# Nanobody substitutions against a bacterial glutaredoxin domain

The target is a bacterial glutaredoxin domain-containing protein, and the binder is a 125-residue nanobody.

Target sequence: MAAKVEIYGTSFCRHCLAARQLLDARQIDYTEYLIDLMPLERAEMLRRCGRKKVPQILINNLAIGGDEDLMALDATGELDRLLSQS

Starting nanobody: QVQLVESGGGSVQAGGSLRLSCAASGTVSLIAEMGWFRQAPGKEREGVAALRIGRGRAYYADSVKGRFTVSLDNAKNTVYLQMNSLKPEDTALYYCAALLNPPYSSSPYGPEIYWGQGTQVTVSA

This is the structural model for those sequences.
């Protein structure tokens, strides 16, 4: 069973690219919502994550923060644990 | 560093179609994303479409979804914007953009977004 991974981002965003690169390198599937192109998703990101800055990442509906938070979870091995809890 | 050259702009009546082209040259292997922006007189530049290079996934502004299609010809390093069912509110200067994937040792000096010179699209009622 694959974990549900979602990214709120914008087009042309370096931090969003960094998050995607980490997930791609680990062959983790994810869904992206681009809040600059899809304005309704900006409100949804705020509702789900409590934050206004992109990227915002959710794993199994748990908001884990941005690209730096994702990298920290990966470095400590916690990312694998979160992904396996689906 | 990349250079982007747009072409294909022009004037059409409402309901018509145009196809924009954006040819990329230079360090094109570093391009992670290409897309289109537009700016109408007196308005801020807005995103129209974005294409993730590699995965090939395209994203569209809600205002153009279903009418515009972005595509890539890898052999020519060229991104297209097919614009159908054009409306007067689509009138704008259209810009191609590219986001470069940073080198392995990433630069701390900010994003490398490259812009074309723009091509005018005018849609008359």
């Amino acid at each position: 069973m694959a974990a549900k991974v979602e990214i709120y981002g914008t087009s042309f965003c370096r931090h969003c690219l960094a998050a995607r690169q980490l997930l791609d390198a680990r062959q983790i599937d994810y869904t992206e919502y681009l809040i600059d192109l899809m304005p309704l998703e900006r409100a949804e990101m705020l509702r789900r994550c409590g934050r206004k800055k992109v990227p915002q990442i959710l794993i199994n509906n748990l908001a884990i923060g941005g690209d730096e938070d994702l990298m920290a979870l990966d470095a400590t091995g916690e990312l694998d644990r979160l992904l396996s809890q689906s | 560093q990349v250079q982007l050259v747009e072409s294909g702009g022009g004037s059409v009546q409402a309901g018509g179609s145009l196809r924009l082209s954006c040819a990329a040259s230079g360090t094109v292997s570093l391009i992670a994303e290409m897309g289109w922006f537009r700016q109408a007189p007196g308005k801020e530049r807005e995103g129209v479409a974005a294409l993730r290079i590699g995965r090939g996934r395209a994203y569209y502004a809600d205002s153009v979804k279903g009418r515009f299609t972005v595509s890539l010809d890898n052999a020519k390093n060229t991104v297209y914007l097919q614009m159908n069912s054009l409306k007067p509110e689509d009138t704008a200067l259209y810009y191609c953009a590219a986001l470069l994937n940073p080198p392995y040792s990433s630069s701390p000096y900010g994003p490398e977004i490259y812009w074309g010179q723009g091509t005018q699209v005018t849609v008359s009622a």

The site on the target includes a loop bearing Phe12, a helical stretch from Arg14 to Asp24, and a neighbouring surface running from Tyr30 through strand residues Glu32 and Leu34 to Pro39. Numbering is sequential along each chain and follows no antibody scheme.

All structures and binding changes here are computed, and none is measured. Each step makes substitutions in the template, meaning the best nanobody so far.

## Step 1. Positions 106, 111 and 113

Glycine in place of Ser106, glycine in place of Pro111 and valine in place of Ile113 together produce predicted binding equivalent to the template's. In these CDR3 positions, residue 106 has no stable contact either way, and valine preserves the packing against target Phe12. Gly111 only grazes target Arg14, suggesting that the proline's closer contact is dispensable. The template is unchanged.

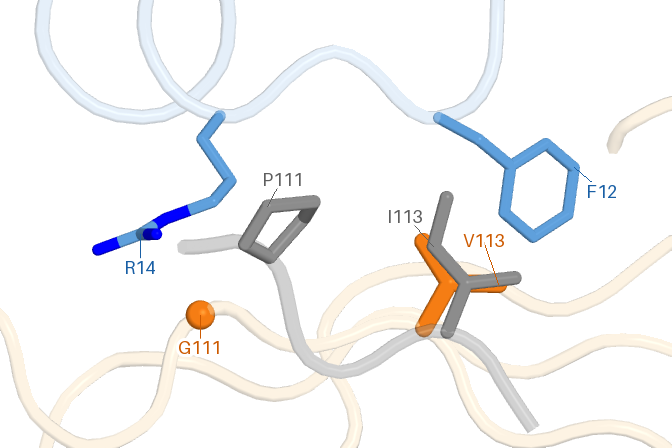
Valine in place of Ile113 and glycine in place of Pro111 near target Phe12 and Arg14, with old side chains gray, new ones orange and target residues blue. Dashes in these pictures mark polar contacts in a single prediction; the description keeps to bonds found in a majority of the models.

## Step 2. Positions 32, 35 and 99

Carrying isoleucine in place of Ala32, alanine in place of Gly35 and valine in place of Leu99, the binder is severely impaired in predicted binding. In the template, CDR1 Ala32 rests against target Leu17, while CDR1 Gly35 grazes target Phe12 and CDR3 Leu99 packs against it. The variant cannot be placed reliably on the target. Crowding is possible, but no single substitution can be blamed, and all are discarded.

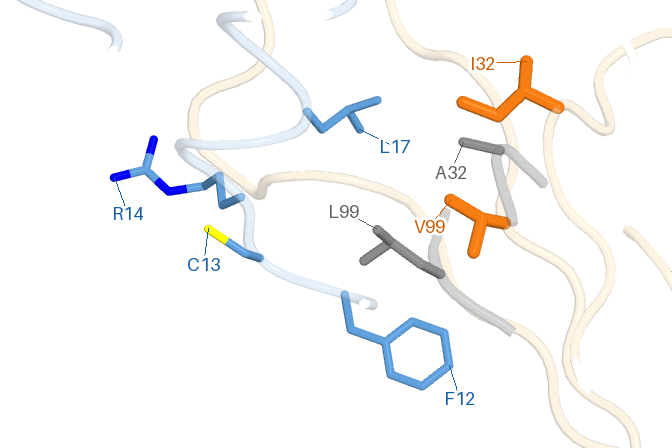
Valine in place of Leu99 and isoleucine in place of Ala32, with target Phe12, Cys13, Arg14 and Leu17.

## Step 3. Positions 55, 100 and 102

The variant with asparagine in place of Arg55, histidine in place of Leu100 and leucine in place of Pro102 is predicted to bind the target better. CDR2 position 55 gives up a salt bridge to target Asp24 and packing against Tyr30. In CDR3, His100 brushes target Arg14 as well as Leu17, and Leu102 touches Arg14 more lightly than proline does.

Meanwhile, binder Glu112 gains packing against target Arg14 and a hydrogen bond to its backbone. A resettled CDR3 may explain the gain, though the contributions cannot be separated. This variant becomes the template.

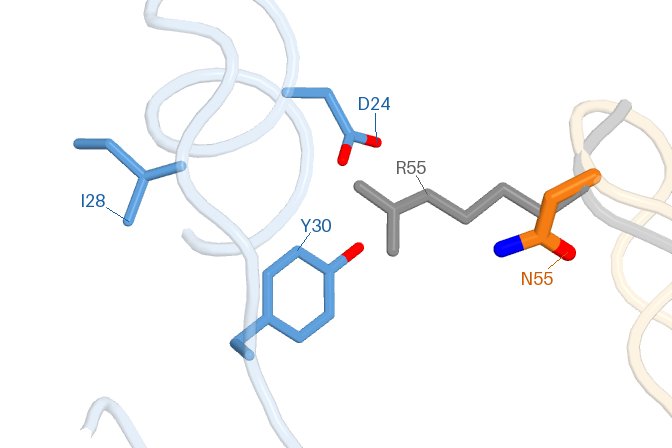
Asparagine in place of Arg55, with target Asp24, Ile28 and Tyr30.

## Step 4. Position 97

One change is made to the binder: tyrosine in place of Ala97. The predicted outcome is a steep decline in binding. This CDR3 alanine sits against target Phe12, and with tyrosine no dependable binding geometry emerges. The larger ring probably takes space that Phe12 needs. Alanine stays.

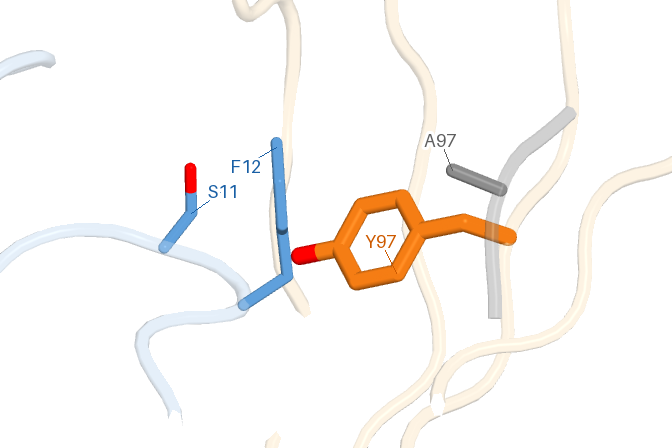
Tyrosine in place of Ala97, with target Ser11 and Phe12.

## Step 5. Position 104

Phenylalanine in place of Tyr104, compared with the template, produces essentially equivalent computed binding. The CDR3 tyrosine has no lasting contact, whereas phenylalanine lies against target Arg14 and His15. The added packing brings no evident benefit, and tyrosine is kept.

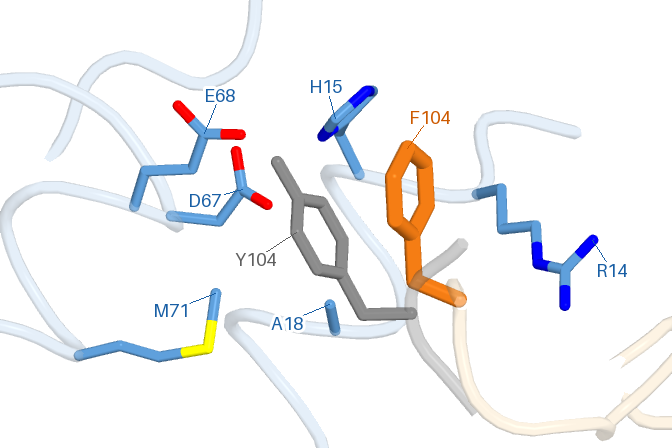
Phenylalanine in place of Tyr104, with target residues including Arg14, His15 and Ala18.

## Step 6. Position 34

With tyrosine in place of Met34, the binder is greatly impaired in modelled binding. Both CDR1 residues only skim target Phe12, but binder Glu112 loses its hydrogen bond to the target Arg14 backbone. That seems little for so large an effect. Position 34 usually faces the nanobody core, where tyrosine could disturb support for the loops. Methionine remains.

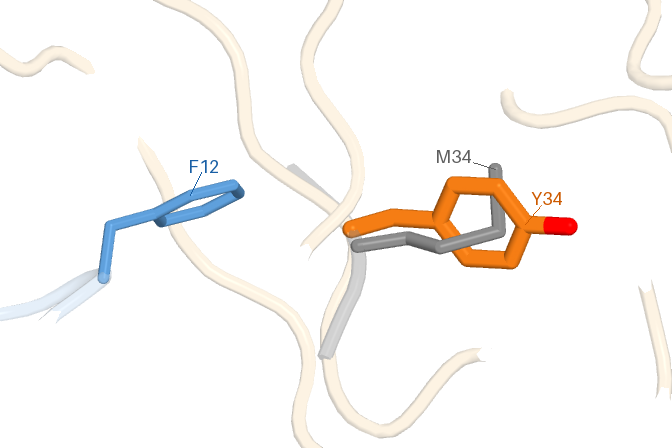
Tyrosine in place of Met34, with target Phe12.

## Step 7. Position 52

The variant with phenylalanine in place of Arg52 is expected to bind better. The CDR2 arginine forms a salt bridge with target Glu32 but also presses against the positively charged Arg20. Phenylalanine keeps the Arg20 packing and reaches target Leu34, plausibly filling the space without electrostatic repulsion.

Binder Asn55 now hydrogen-bonds to target Asp24 and Tyr30, and binder Glu33 meets target Ser11, although Glu112 loses its bond to the target Arg14 backbone. Phe52 joins the template.

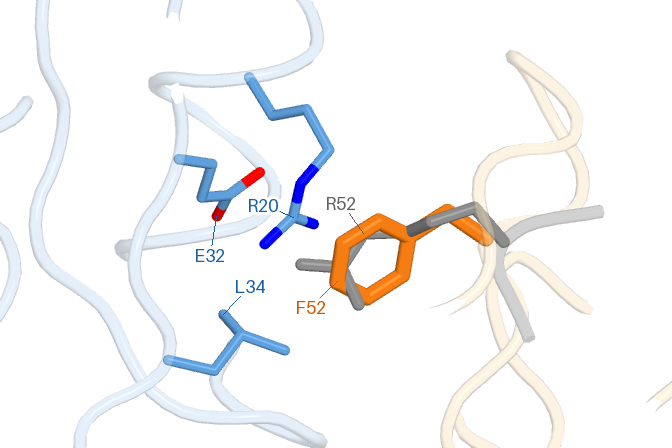
Phenylalanine in place of Arg52, with target Arg20, Glu32 and Leu34.

## Step 8. Position 55

The binder receives leucine in place of Asn55, and the computed result is a sharp decline in binding. Asparagine's hydrogen bonds to target Asp24 and Tyr30 give way to simple packing against Asp24. Leucine is similar in size but cannot satisfy these polar groups, which likely explains the loss. Asn55 is retained.

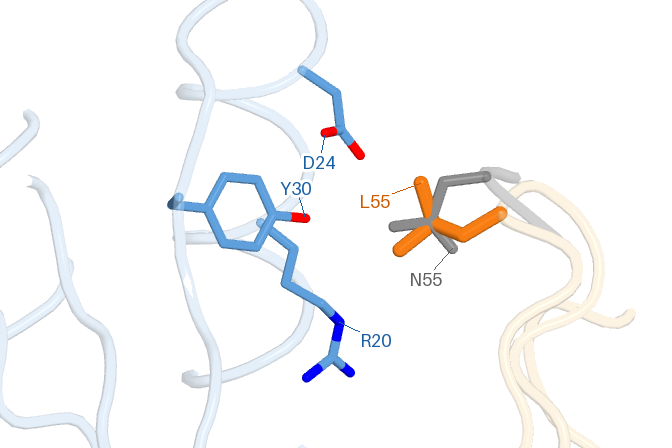
Leucine in place of Asn55, with target Arg20, Asp24 and Tyr30.

## Step 9. Position 102

Glutamine in place of Leu102 yields predicted binding on a par with the template. Leu102 by now hydrogen-bonds to target Arg14 through its backbone, while glutamine makes only a glancing contact. Neither that bond nor a hydrophobic side chain appears essential here. The template keeps leucine.

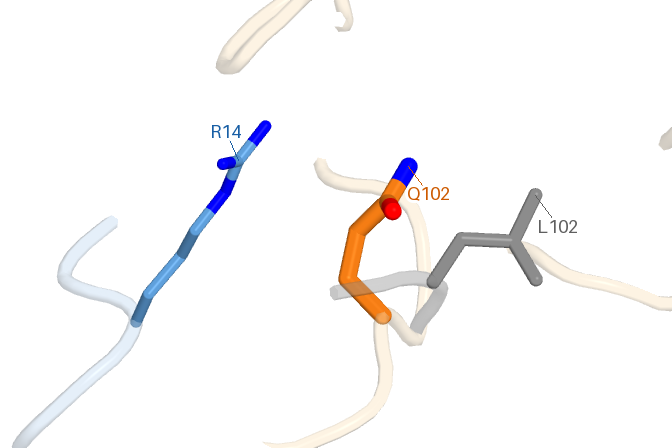
Glutamine in place of Leu102, with target Arg14.

## Step 10. Position 35

Carrying arginine in place of Gly35, the binder is heavily impaired in predicted binding. Where glycine scarcely meets target Phe12, arginine contacts Ser11, Phe12 and Leu37, with a hydrogen bond to Ser11 and a salt bridge to Asp36. Binder Glu33 also bonds to target Ser11, but framework Asp62 loses its backbone hydrogen bond with target Leu37. Despite its new contacts, the long side chain may wedge the surfaces out of register. Glycine stays.

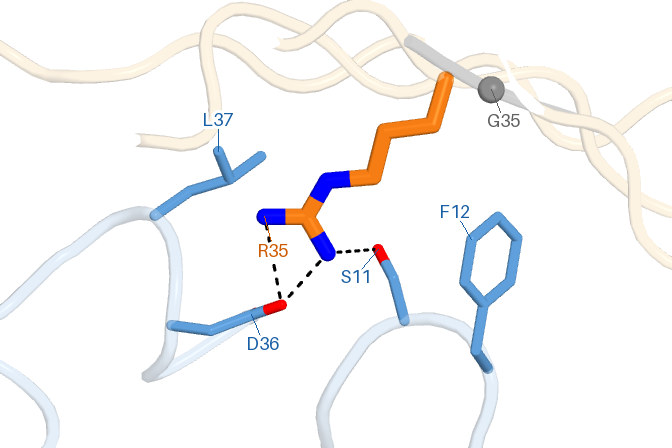
Arginine in place of Gly35, with target Ser11, Phe12, Asp36 and Leu37.

## Step 11. Position 59

The variant with aspartate in place of Tyr59 is predicted to bind far worse. The CDR2 tyrosine covers target Glu32 and Leu34, whereas aspartate reaches only Leu34 and brings negative charge toward an acidic neighbour, probably a poor exchange.

Binder Asn55 also loses its bonds to target Asp24 and Tyr30. Binder Glu33 gains a salt bridge with target Arg20, but binder Arg57, now against Glu32, approaches that same positive charge. The substitution is dropped.

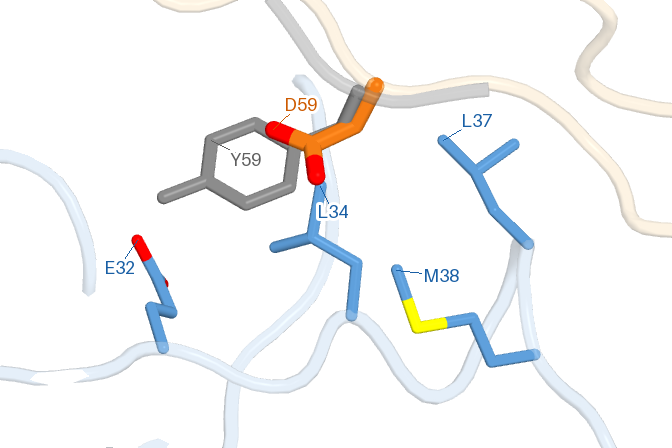
Aspartate in place of Tyr59, with target Glu32, Leu34, Leu37 and Met38.

## Step 12. Position 52

The change is leucine in place of Phe52, and the modelled outcome is a large decline in binding. Leucine still rests against target Arg20 but misses Leu34, and binder Asn55 loses its bond to target Asp24. Hydrophobicity alone seems insufficient at this position. Phenylalanine is kept.

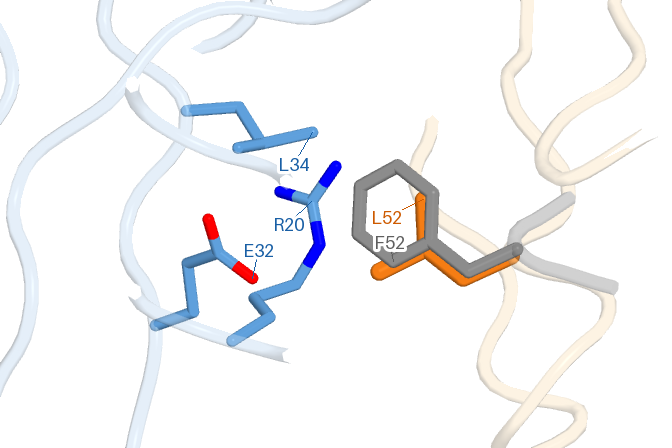
Leucine in place of Phe52, with target Arg20, Glu32 and Leu34.

## Step 13. Positions 99, 104 and 113

Phenylalanine in place of Leu99, asparagine in place of Tyr104 and tyrosine in place of Ile113 together produce looser predicted binding. Phe99 extends its contact beyond target Phe12 to Cys13 and Arg14, Tyr113 stays against Phe12, and Asn104 loses a faint touch on Arg14. The added rings may crowd Phe12, but the contacts identify no clear cause. None is carried forward.

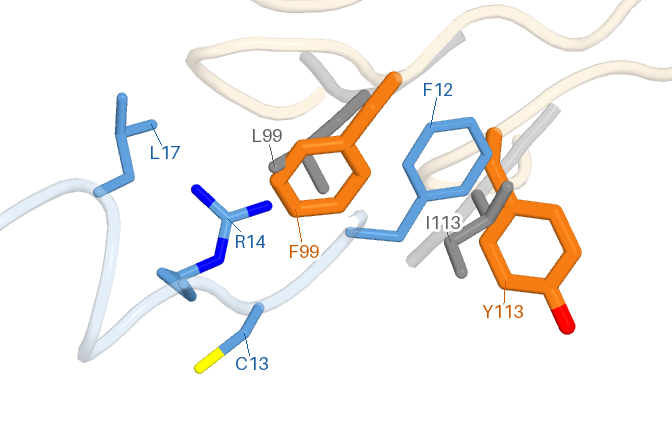
Phenylalanine in place of Leu99 and tyrosine in place of Ile113, with target Phe12, Cys13, Arg14 and Leu17.

## Step 14. Position 99

With lysine in place of Leu99, the binder is strongly impaired in computed binding. Lysine maintains contact with target Phe12 but also runs up against Arg14. Repulsion between the positive charges, along with a charge beside the aromatic ring, is a likely cause. Leucine remains.

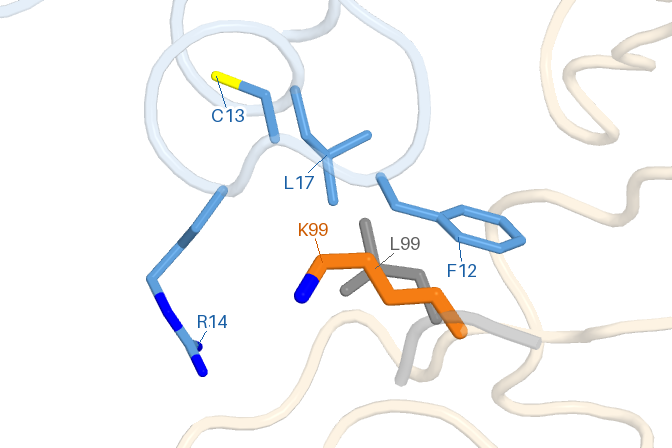
Lysine in place of Leu99, with target Phe12, Cys13, Arg14 and Leu17.

## Step 15. Position 99

The variant with aspartate in place of Leu99 is expected to bind worse. Contact with target Phe12 persists and binder Glu33 gains a hydrogen bond to target Ser11, but the backbone bond between binder Asp62 and target Leu37 disappears. Either charge seems unwelcome beside Phe12, with aspartate perhaps costing less than lysine because it does not repel Arg14. The template is unchanged.

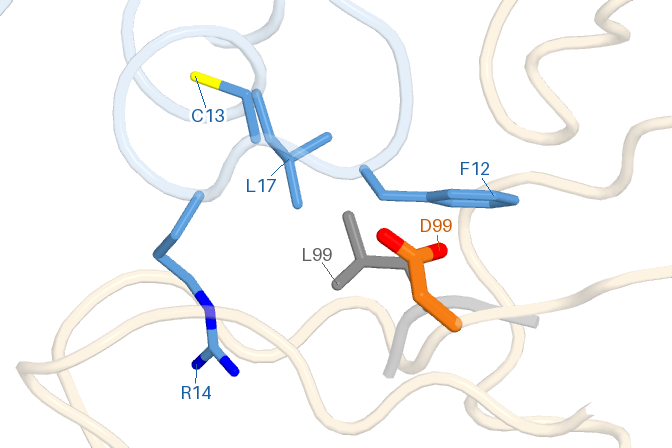
Aspartate in place of Leu99, with target Phe12, Cys13, Arg14 and Leu17.

## Step 16. Position 52

The binder receives methionine in place of Phe52, and the predicted outcome is no appreciable change in binding. Like leucine, methionine contacts target Arg20 without Leu34, so losing Leu34 cannot alone explain step 12. Its longer, flexible chain may fit along Arg20 better than branched leucine, and it leaves the bonds of binder Asn55 intact. Phe52 stays.

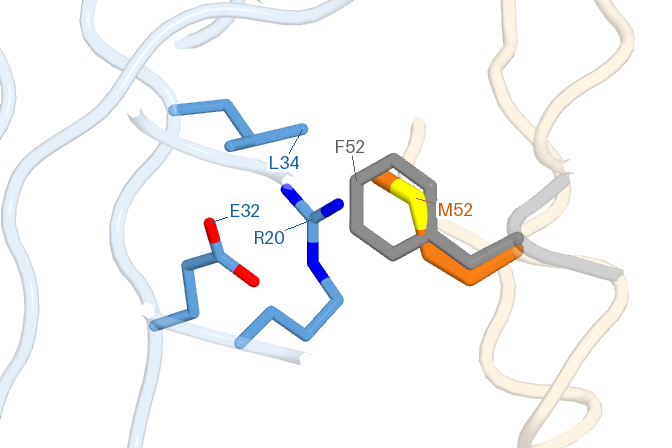
Methionine in place of Phe52, with target Arg20, Glu32 and Leu34.

## Step 17. Position 52

Serine in place of Phe52 produces much looser modelled binding. Serine hardly reaches target Arg20 and misses Leu34, and binder Glu33 leaves target Ser11. New polar links form from binder Glu33, Arg57 and Tyr59 to target Arg20, Tyr30 and Glu32, respectively, but apparently cannot replace the lost packing. Serine is not adopted.

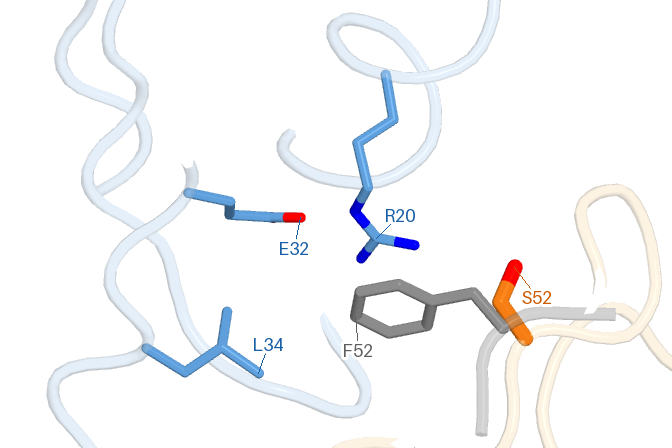
Serine in place of Phe52, with target Arg20, Glu32 and Leu34.

## Step 18. Positions 35, 97 and 101

Carrying threonine in place of Gly35, tyrosine in place of Ala97 and histidine in place of Asn101, the binder is severely impaired in predicted binding. The template has Gly35 and Ala97 beside target Phe12 and CDR3 Asn101 hydrogen-bonded to target Gln21, whereas the variant's placement is too uncertain to assign contacts. Tyr97 alone has this effect in step 4, so little can be inferred about the others. All are discarded.

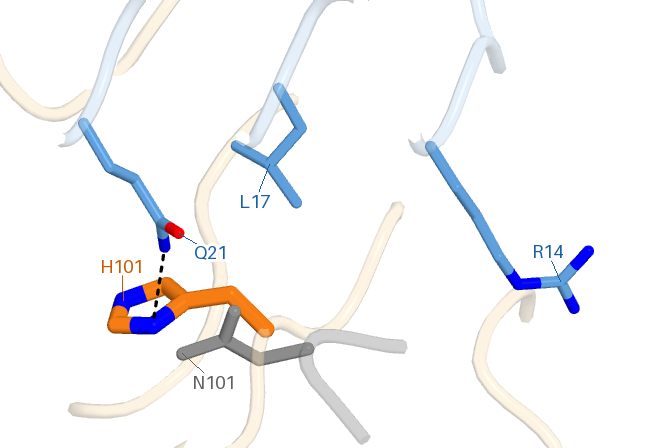
Histidine in place of Asn101, with target Arg14, Leu17 and Gln21.

## Step 19. Positions 57, 101 and 113

The variant with lysine in place of Arg57, aspartate in place of Asn101 and valine in place of Ile113 is predicted to bind worse. CDR2 Arg57 lies against target Tyr30 and hydrogen-bonds to its backbone, while lysine merely brushes it. Asp101 keeps the bond to target Gln21 and adds contact with Leu17, and Val113 still meets Phe12. The weakened Tyr30 contact is a plausible cause, but it is not isolated. The template stands.

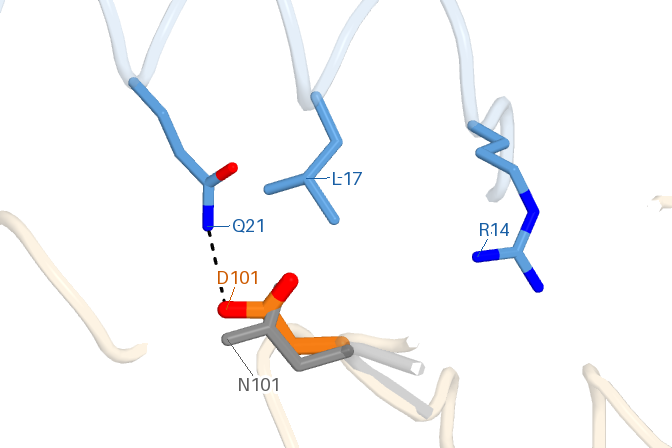
Aspartate in place of Asn101, with target Arg14, Leu17 and Gln21.

## The final design

The best design is the template from step 7, carrying Phe52, Asn55, His100 and Leu102. It is predicted to bind far better than the starting nanobody, with moderate confidence in the modelled interface.

Final nanobody: QVQLVESGGGSVQAGGSLRLSCAASGTVSLIAEMGWFRQAPGKEREGVAALFIGNGRAYYADSVKGRFTVSLDNAKNTVYLQMNSLKPEDTALYYCAALHNLPYSSSPYGPEIYWGQGTQVTVSA

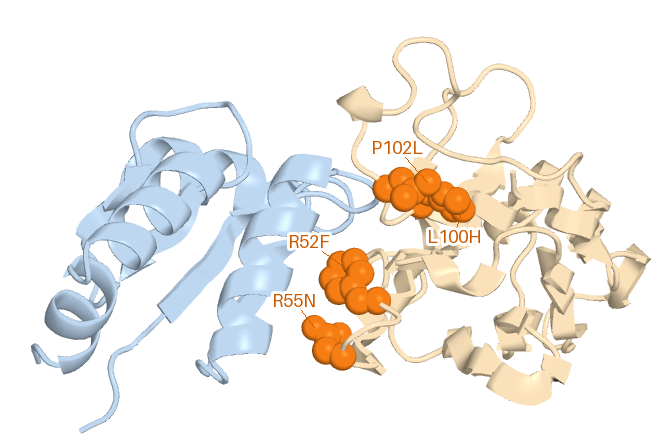
The final complex, with the target pale blue, the binder pale orange and side chains that differ from the start as orange spheres.

## What the target wants from a binder

The predictions favor a close fit around target Phe12, supplied by binder Glu33, Phe37, Ala97, Leu99 and Ile113. Positions 35 and 97 do best left small, position 99 as uncharged leucine, and position 34 as methionine rather than tyrosine.

Against target Arg20, they favor phenylalanine or methionine at binder position 52 over arginine, leucine or serine. Asn55 provides hydrogen bonds to target Asp24 and Tyr30 that leucine cannot, and Tyr59 covers target Glu32 and Leu34 better than aspartate. Binder Arg57 at target Tyr30 and Asn101 at target Gln21 appear worth keeping, on weaker evidence. Binder positions 102 and 104, near target Arg14, tolerate some variation.

Overall, the predictions argue against extra bulk or charge around target Phe12, against positive side chains pressed close to Arg14 or Arg20, and against treating added contacts as proof of a better fit.